User: What is the target, and where does the binder sit?

Advisor: It is a cyanobacterial protein with a (2Fe-2S) ferredoxin domain. The site combines cysteine-bearing loops, two strands and arginine-bearing helices.

User: Here are the sequences, for the target and a 78-residue minibinder.

Target: MADFSTSPSLDRVTSPNEPRPQVFVCQHRSCANNGSAETLQAFQRENLEAFDVLGCGCLGQCSSGPTVRVTSDETWYCRVKAADVPHIVDRHLKGGEPVEEKLNSRIHRMVWGMGNG

Starting binder: SRKRRIIKKRLRKILEKNKEKYKGYHPSNPPELSEEQQDLLEDLDQMFPDDFEGLQLRFIVSELSKEEVEEFMKLINQ

Co-folded model of the target and the binder:
Amino acid sequence: MADFSTSPSLDRVTSPNEPRPQVFVCQHRSCANNGSAETLQAFQRENLEAFDVLGCGCLGQCSSGPTVRVTSDETWYCRVKAADVPHIVDRHLKGGEPVEEKLNSRIHRMVWGMGNG
Amino acid sequence: SRKRRIIKKRLRKILEKNKEKYKGYHPSNPPELSEEQQDLLEDLDQMFPDDFEGLQLRFIVSELSKEEVEEFMKLINQ
Repeated sequence: MADFSTSPSLDRVTSPNEPRPQVFVCQHRSCANNGSAETLQAFQRENLEAFDVLGCGCLGQCSSGPTVRVTSDETWYCRVKAADVPHIVDRHLKGGEPVEEKLNSRIHRMVWGMGNG
Repeated sequence: SRKRRIIKKRLRKILEKNKEKYKGYHPSNPPELSEEQQDLLEDLDQMFPDDFEGLQLRFIVSELSKEEVEEFMKLINQ
């Protein structure tokens, strides 16, 4: 019998019965030419227990590369350099708040418009 | 950039013909693309960085046959 009633409050950590959220870092040619291998390594060095960090193929956003996709809340980031990674990890992956200034506006065009309209 | 305008017009026609299908195409479940489709998608994205929203280009490329992918690649490389 699974009991979840006393679980500690953990940021964005899914239960053992759900797929783990993933961080995808595009490694296709344009993203790679803009340093996405270093970006991927920076996420991997954070030793995230709650997320799987994976390279992926082209996500169609390479003009704004390196592209990062976070599957827990379907957040897409653009122009993510390795230096940006600690901030994204602390603010978003651990703190639960996406880093607004790195959001891909082409994907999230209605996020600030509060798509209730 | 007559070539750019011709390619853009063809891409928009594909979107229009498939607009109901695109409504069901969500960021949470994008299709897998072949290596050739990914190369074309990157080329189109670089050519049209501000002309398409969301996953429109990815959707368009996912709808192309292999022959259509090759045709677009030839047009881009003219």

How are changes judged?

Advisor: Each variant is built on the running best and compared with it. All structures and effects come from computer predictions of the interface, not from measurements.

User: What does P27A+D45E+E53H+L55Q do?

Advisor: It ranks worse than the start, and the model cannot place it reliably. The original side chains all touch the target: Pro27 at Glu74, Asp45 at the Gly60–Ser63 loop and Arg106, Glu53 at Arg109, and Leu55 at Trp76 and Ile107. No single change can be blamed.

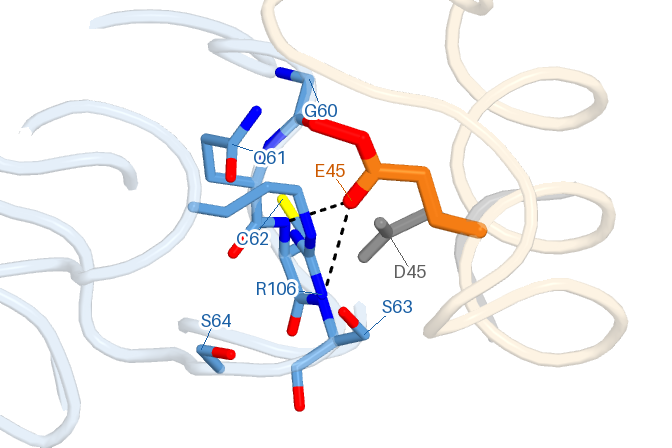
D45E beside target Gly60–Ser64 and Arg106, with the old side chain gray, the new orange and the target blue. Each close-up shows one of several predicted models, with close polar atoms joined by dashes; the text counts only contacts that most of the models share.

User: And P30M?

Advisor: Computed binding goes up sharply, making this the running best. In a binder loop, proline grazes target Arg69, and methionine grazes Leu59 as well. Elsewhere, binder Pro27 gains target Trp76, binder Arg58 bonds to target Cys58's backbone, and binder Glu53 trades its salt bridge for packing against target Met110. Removing a rigid proline may let the interface settle differently.

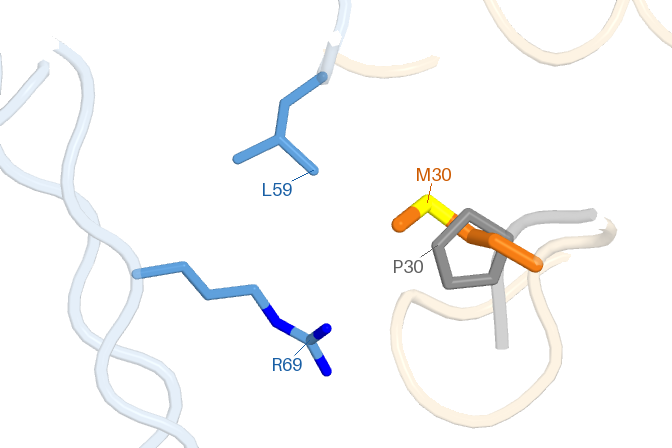
P30M with target Leu59 and Arg69.

User: What about L33R+Q38I+E42N+F48N?

Advisor: It is far less likely to bind, by the model, and has no dependable pose. Binder Leu33 and Phe48 are peripheral, but Gln38 bonds to target Cys58's backbone, and Glu42 engages target His28, Arg29 and Ser30. Disrupting those polar contacts in helix 2 is a plausible cause.

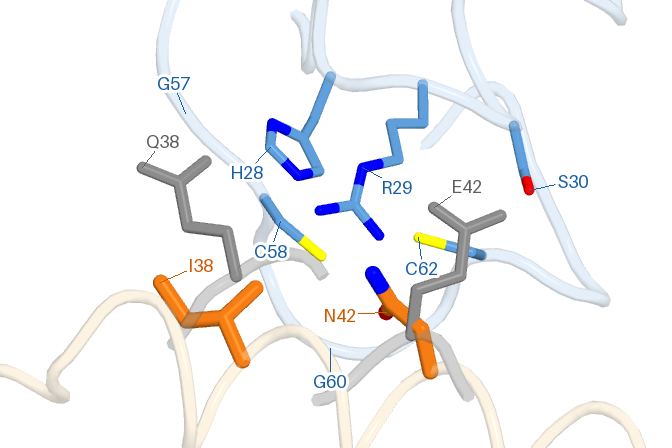
E42N and Q38I with target His28–Ser30, Gly57, Cys58 and Cys62.

User: L33E by itself?

Advisor: It ranks far worse. Either side chain at this loop position only brushes target Cys58, though binder Arg58 loses its hold on target Cys58 and Leu59. The contacts explain little; leucine may support the binder's own loop.

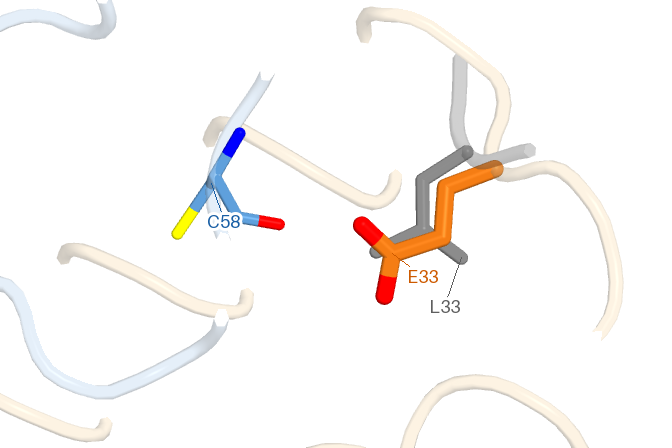
L33E with target Cys58.

User: How does D45E fare alone?

Advisor: It is expected to hurt. In helix 2, aspartate bonds to the backbone of target Cys62 and Ser63 and to Ser63's side chain, and pairs with target Arg106. Glutamate keeps all but the Cys62 bond, suggesting that this loop fits the shorter acid better.

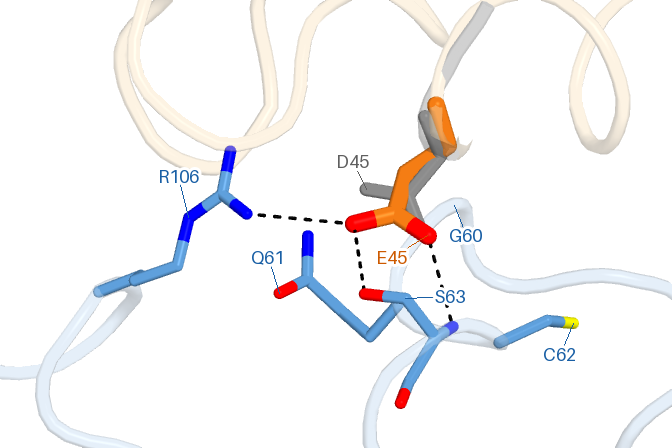
D45E with target Gly60–Ser63 and Arg106.

User: Next door, Q46R?

Advisor: Computed binding goes down. Glutamine hydrogen-bonds to target Ser30, which arginine merely skims, and binder Asp39 loses a backbone bond to target Arg29. A positive charge may also be unwelcome so near that arginine.

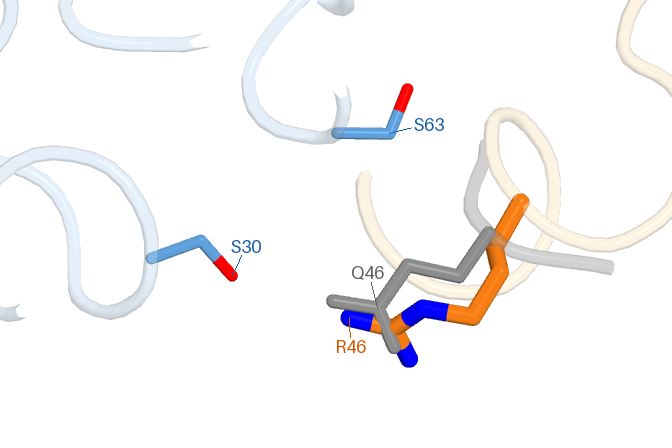
Q46R with target Ser30 and Ser63.

User: What happens with G54V?

Advisor: It ranks far worse. The loop glycine bonds through its backbone to target Gln61. Valine instead packs against target Gln61, Trp76 and Ile107, while binder Asp45 loses its bond to target Cys62. The added bulk probably prevents a close backbone approach.

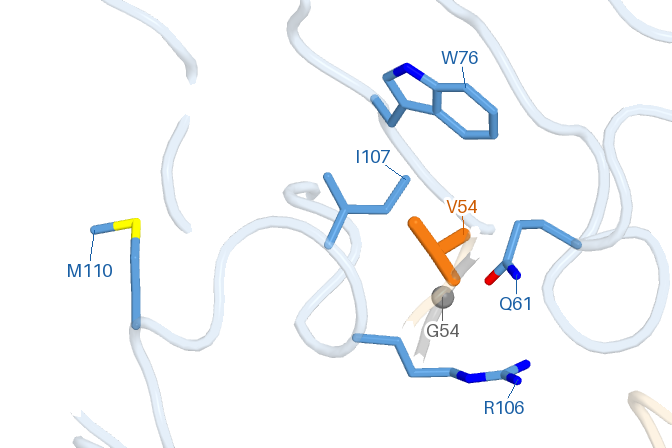
G54V with target Gln61, Trp76, Arg106, Ile107 and Met110.

User: And E42R?

Advisor: It is expected to hurt badly, and no reliable pose emerges. Glutamate bonds to target His28 and Ser30's backbone and pairs with target Arg29. Arginine puts a long, positive side chain in a spot that appears to suit an acid.

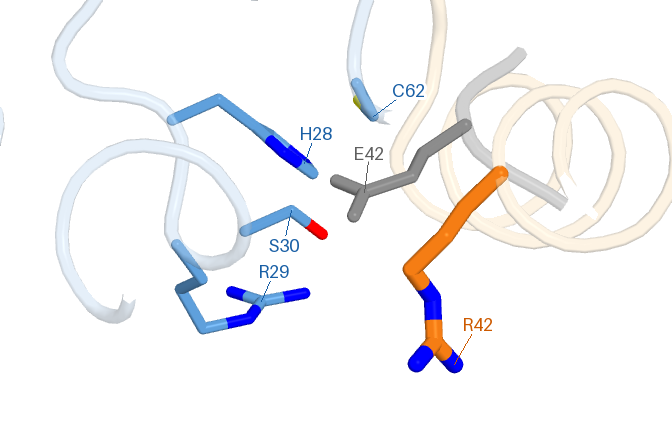
E42R with target His28–Ser30 and Cys62.

User: What about M30F+L33T+D39E+L41F?

Advisor: Computed binding drops steeply, leaving the placement uncertain. Besides altering two lightly touching loop residues, it lengthens binder Asp39, which engages target His28 and Arg29, and enlarges binder Leu41, which rests on target Cys58 and Gly60. Crowding is possible, but the effects cannot be separated.

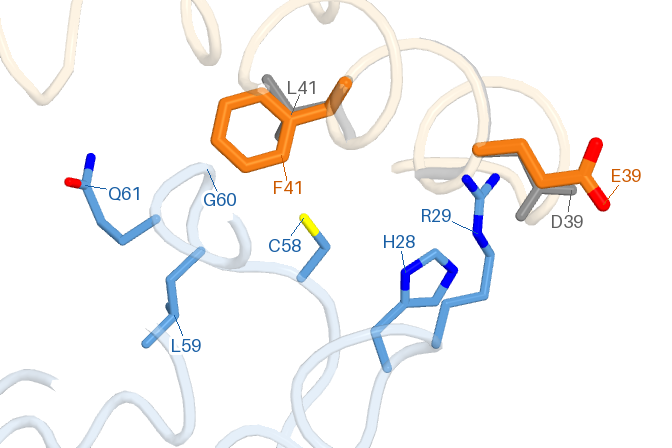
L41F and D39E laid onto the earlier pose, with target His28, Arg29 and Cys58–Gln61.

User: How about L55S?

Advisor: By the model, it is less likely to bind. Leucine in helix 3 covers target Trp76 and Ile107, whereas small, polar serine hardly reaches Ile107. That patch seems to need a sizeable hydrophobic partner.

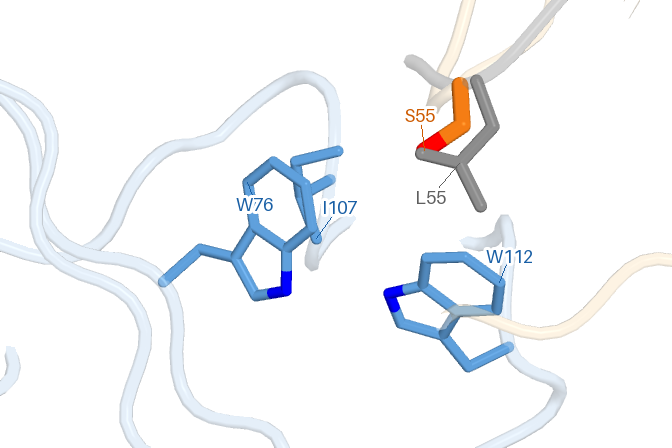
L55S with target Trp76, Ile107 and Trp112.

User: And D45T+Q46T+E53I+L55E?

Advisor: It ranks far worse, with no trustworthy pose. It removes the acid facing target Arg106, shortens the partner of target Ser30, replaces the residue against target Met110, and puts a charge where leucine meets target Trp76. Any of these could contribute.

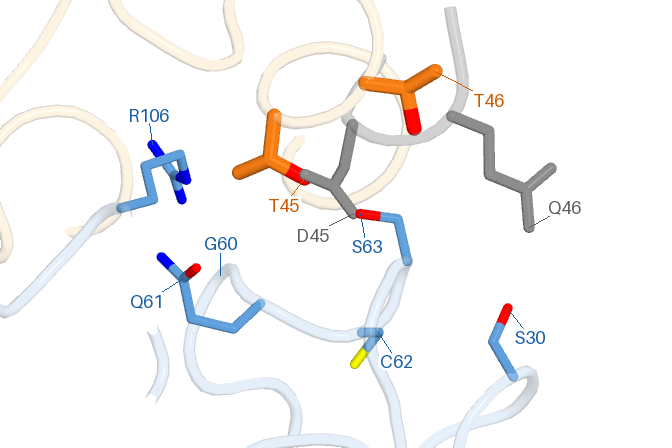
D45T and Q46T with target Ser30, Gly60–Ser63 and Arg106.

User: What does E35K do?

Advisor: Computed binding stays about level, so it is not kept. Glutamate in helix 2 just grazes target His28, and lysine makes no lasting contact. Such a marginal position apparently tolerates charge reversal.

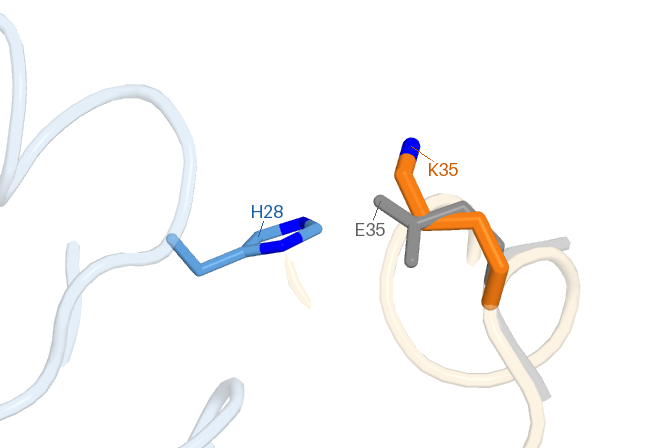
E35K with target His28.

User: Y22F?

Advisor: It ranks about the same and is left behind. Neither ring, in helix 1, touches the target consistently, so the hydroxyl has no evident interface role.

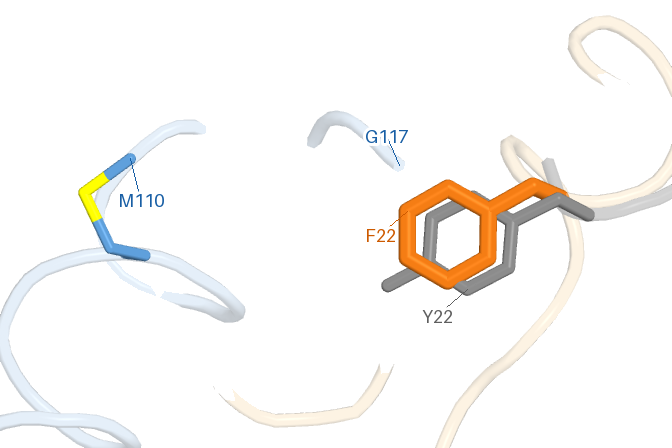
Y22F with target Met110 and Gly117.

User: And R58Y?

Advisor: It is expected to help, and becomes the running best. In helix 3, arginine bonds to target Cys58's backbone and lies against target Leu59. Tyrosine keeps only the packing. An aromatic ring may suit that leucine better, or shedding positive charge may help.

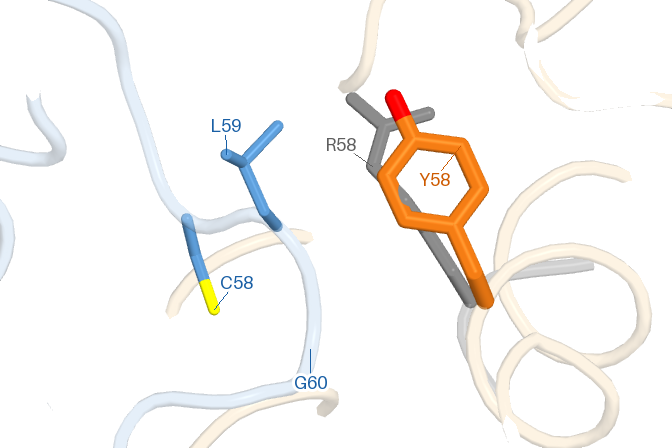
R58Y with target Cys58–Gly60.

User: What about S28K?

Advisor: The ranking is essentially unchanged, and serine stays. Both side chains in this binder loop only skim target Arg69, so there seems little to gain or lose.

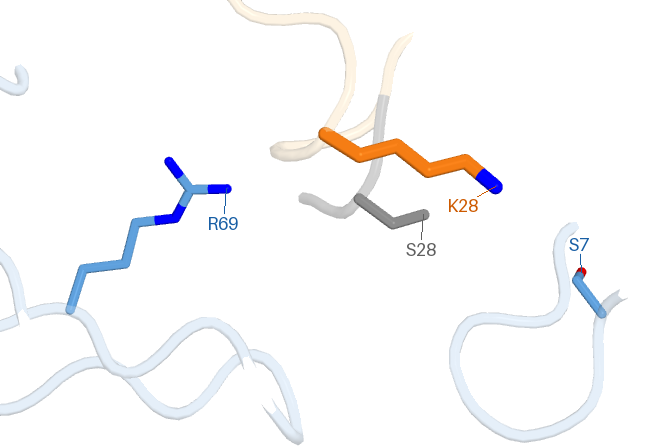
S28K with target Ser7 and Arg69.

User: M30N+D39I+D45S+Q46L?

Advisor: It is much less likely to bind, by the model, which finds no convincing pose. Binder Met30, by now packed against target Trp76, turns polar. Meanwhile, helix 2 loses the side chains that bond to target His28, Arg29, Ser30, Ser63 and Arg106. The damage may well be shared.

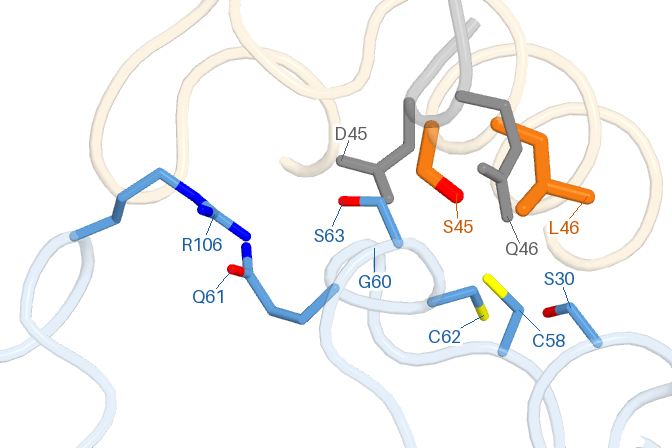
D45S and Q46L with target Ser30, Cys58, Gly60–Ser63 and Arg106.

User: And E16D+Y22L+E42D+Q56E?

Advisor: Computed binding goes up, and all four changes enter the running best. Aspartate at binder position 42 keeps the bonds to target Ser30 but gives up the His28 hydrogen bond and Arg29 salt bridge, while binder Gln38 gains bonds to target His28. Binder positions 22 and 56 lose their packing against target Met114, and position 16 stays clear of the target. A shorter acid may seat helix 2 better, but no change is isolated.

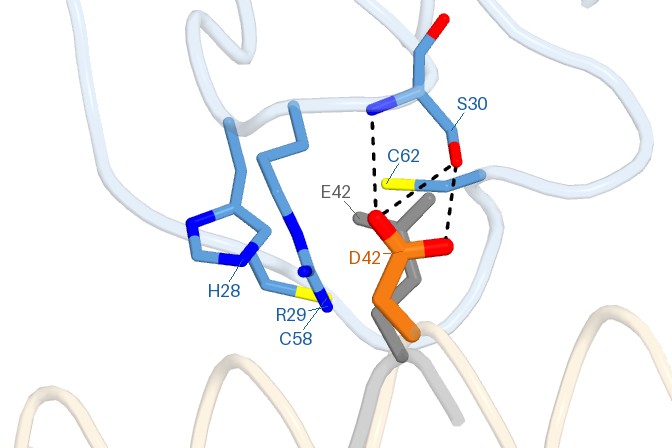
E42D with target His28–Ser30, Cys58 and Cys62.

User: What does E53D do?

Advisor: It is expected to make little difference and is not adopted. Either acid in this loop pairs with target Arg109. With aspartate, binder positions 53 and 55 stop packing against target Met110, apparently at little cost.

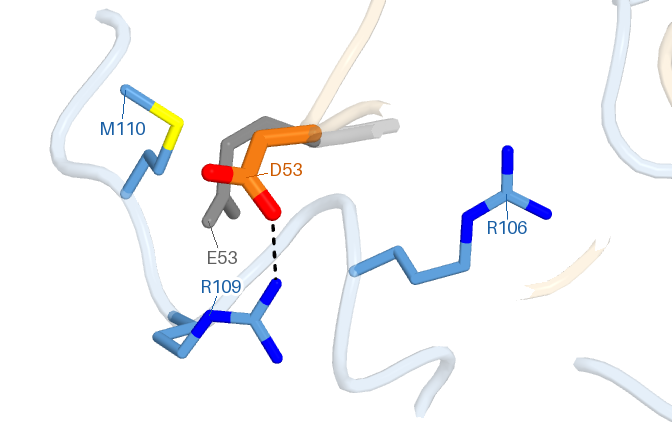
E53D with target Arg106, Arg109 and Met110.

User: Which design comes out best overall?

Advisor: The one carrying E16D+Y22L+P30M+E42D+Q56E+R58Y. It ranks far better than the start, and its interface is predicted with confidence.

Final binder: SRKRRIIKKRLRKILDKNKEKLKGYHPSNMPELSEEQQDLLDDLDQMFPDDFEGLELYFIVSELSKEEVEEFMKLINQ

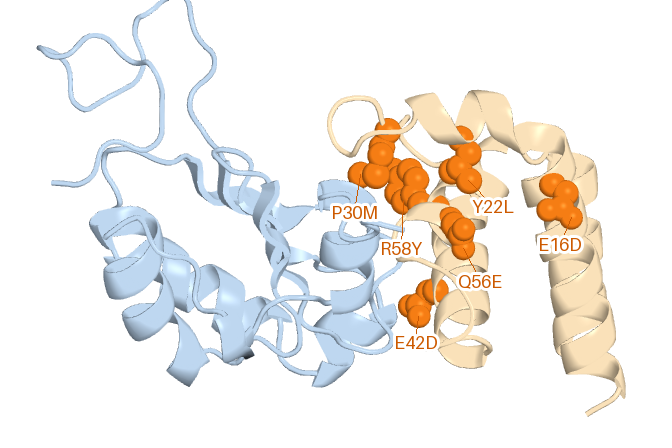
The final complex, with the target pale blue, the binder pale orange and side chains that differ from the start as orange spheres.

User: So what does this target want from a binder?

Advisor: The predictions favor an acidic helix 2 flanked by hydrophobic contacts. Binder Asp39, Asp42 and Asp43 face target His28–Ser30, and binder Asp45 links the target's Cys62–Ser63 backbone with Arg106. Binder Gln38 and Gln46 add hydrogen bonds, and an acid of either length at position 53 meets target Arg109.

For packing, they favor binder Pro27, Met30 and Leu55 around target Trp76, binder Leu41 on target Cys58 and Gly60, and binder Tyr58 on target Leu59, with glycine at binder position 54 allowing backbone bonds. On the binder, they disfavor arginine at 42 or 46, a longer acid at 45, bulk at 54, a small polar residue at 55, and glutamate in place of Leu33.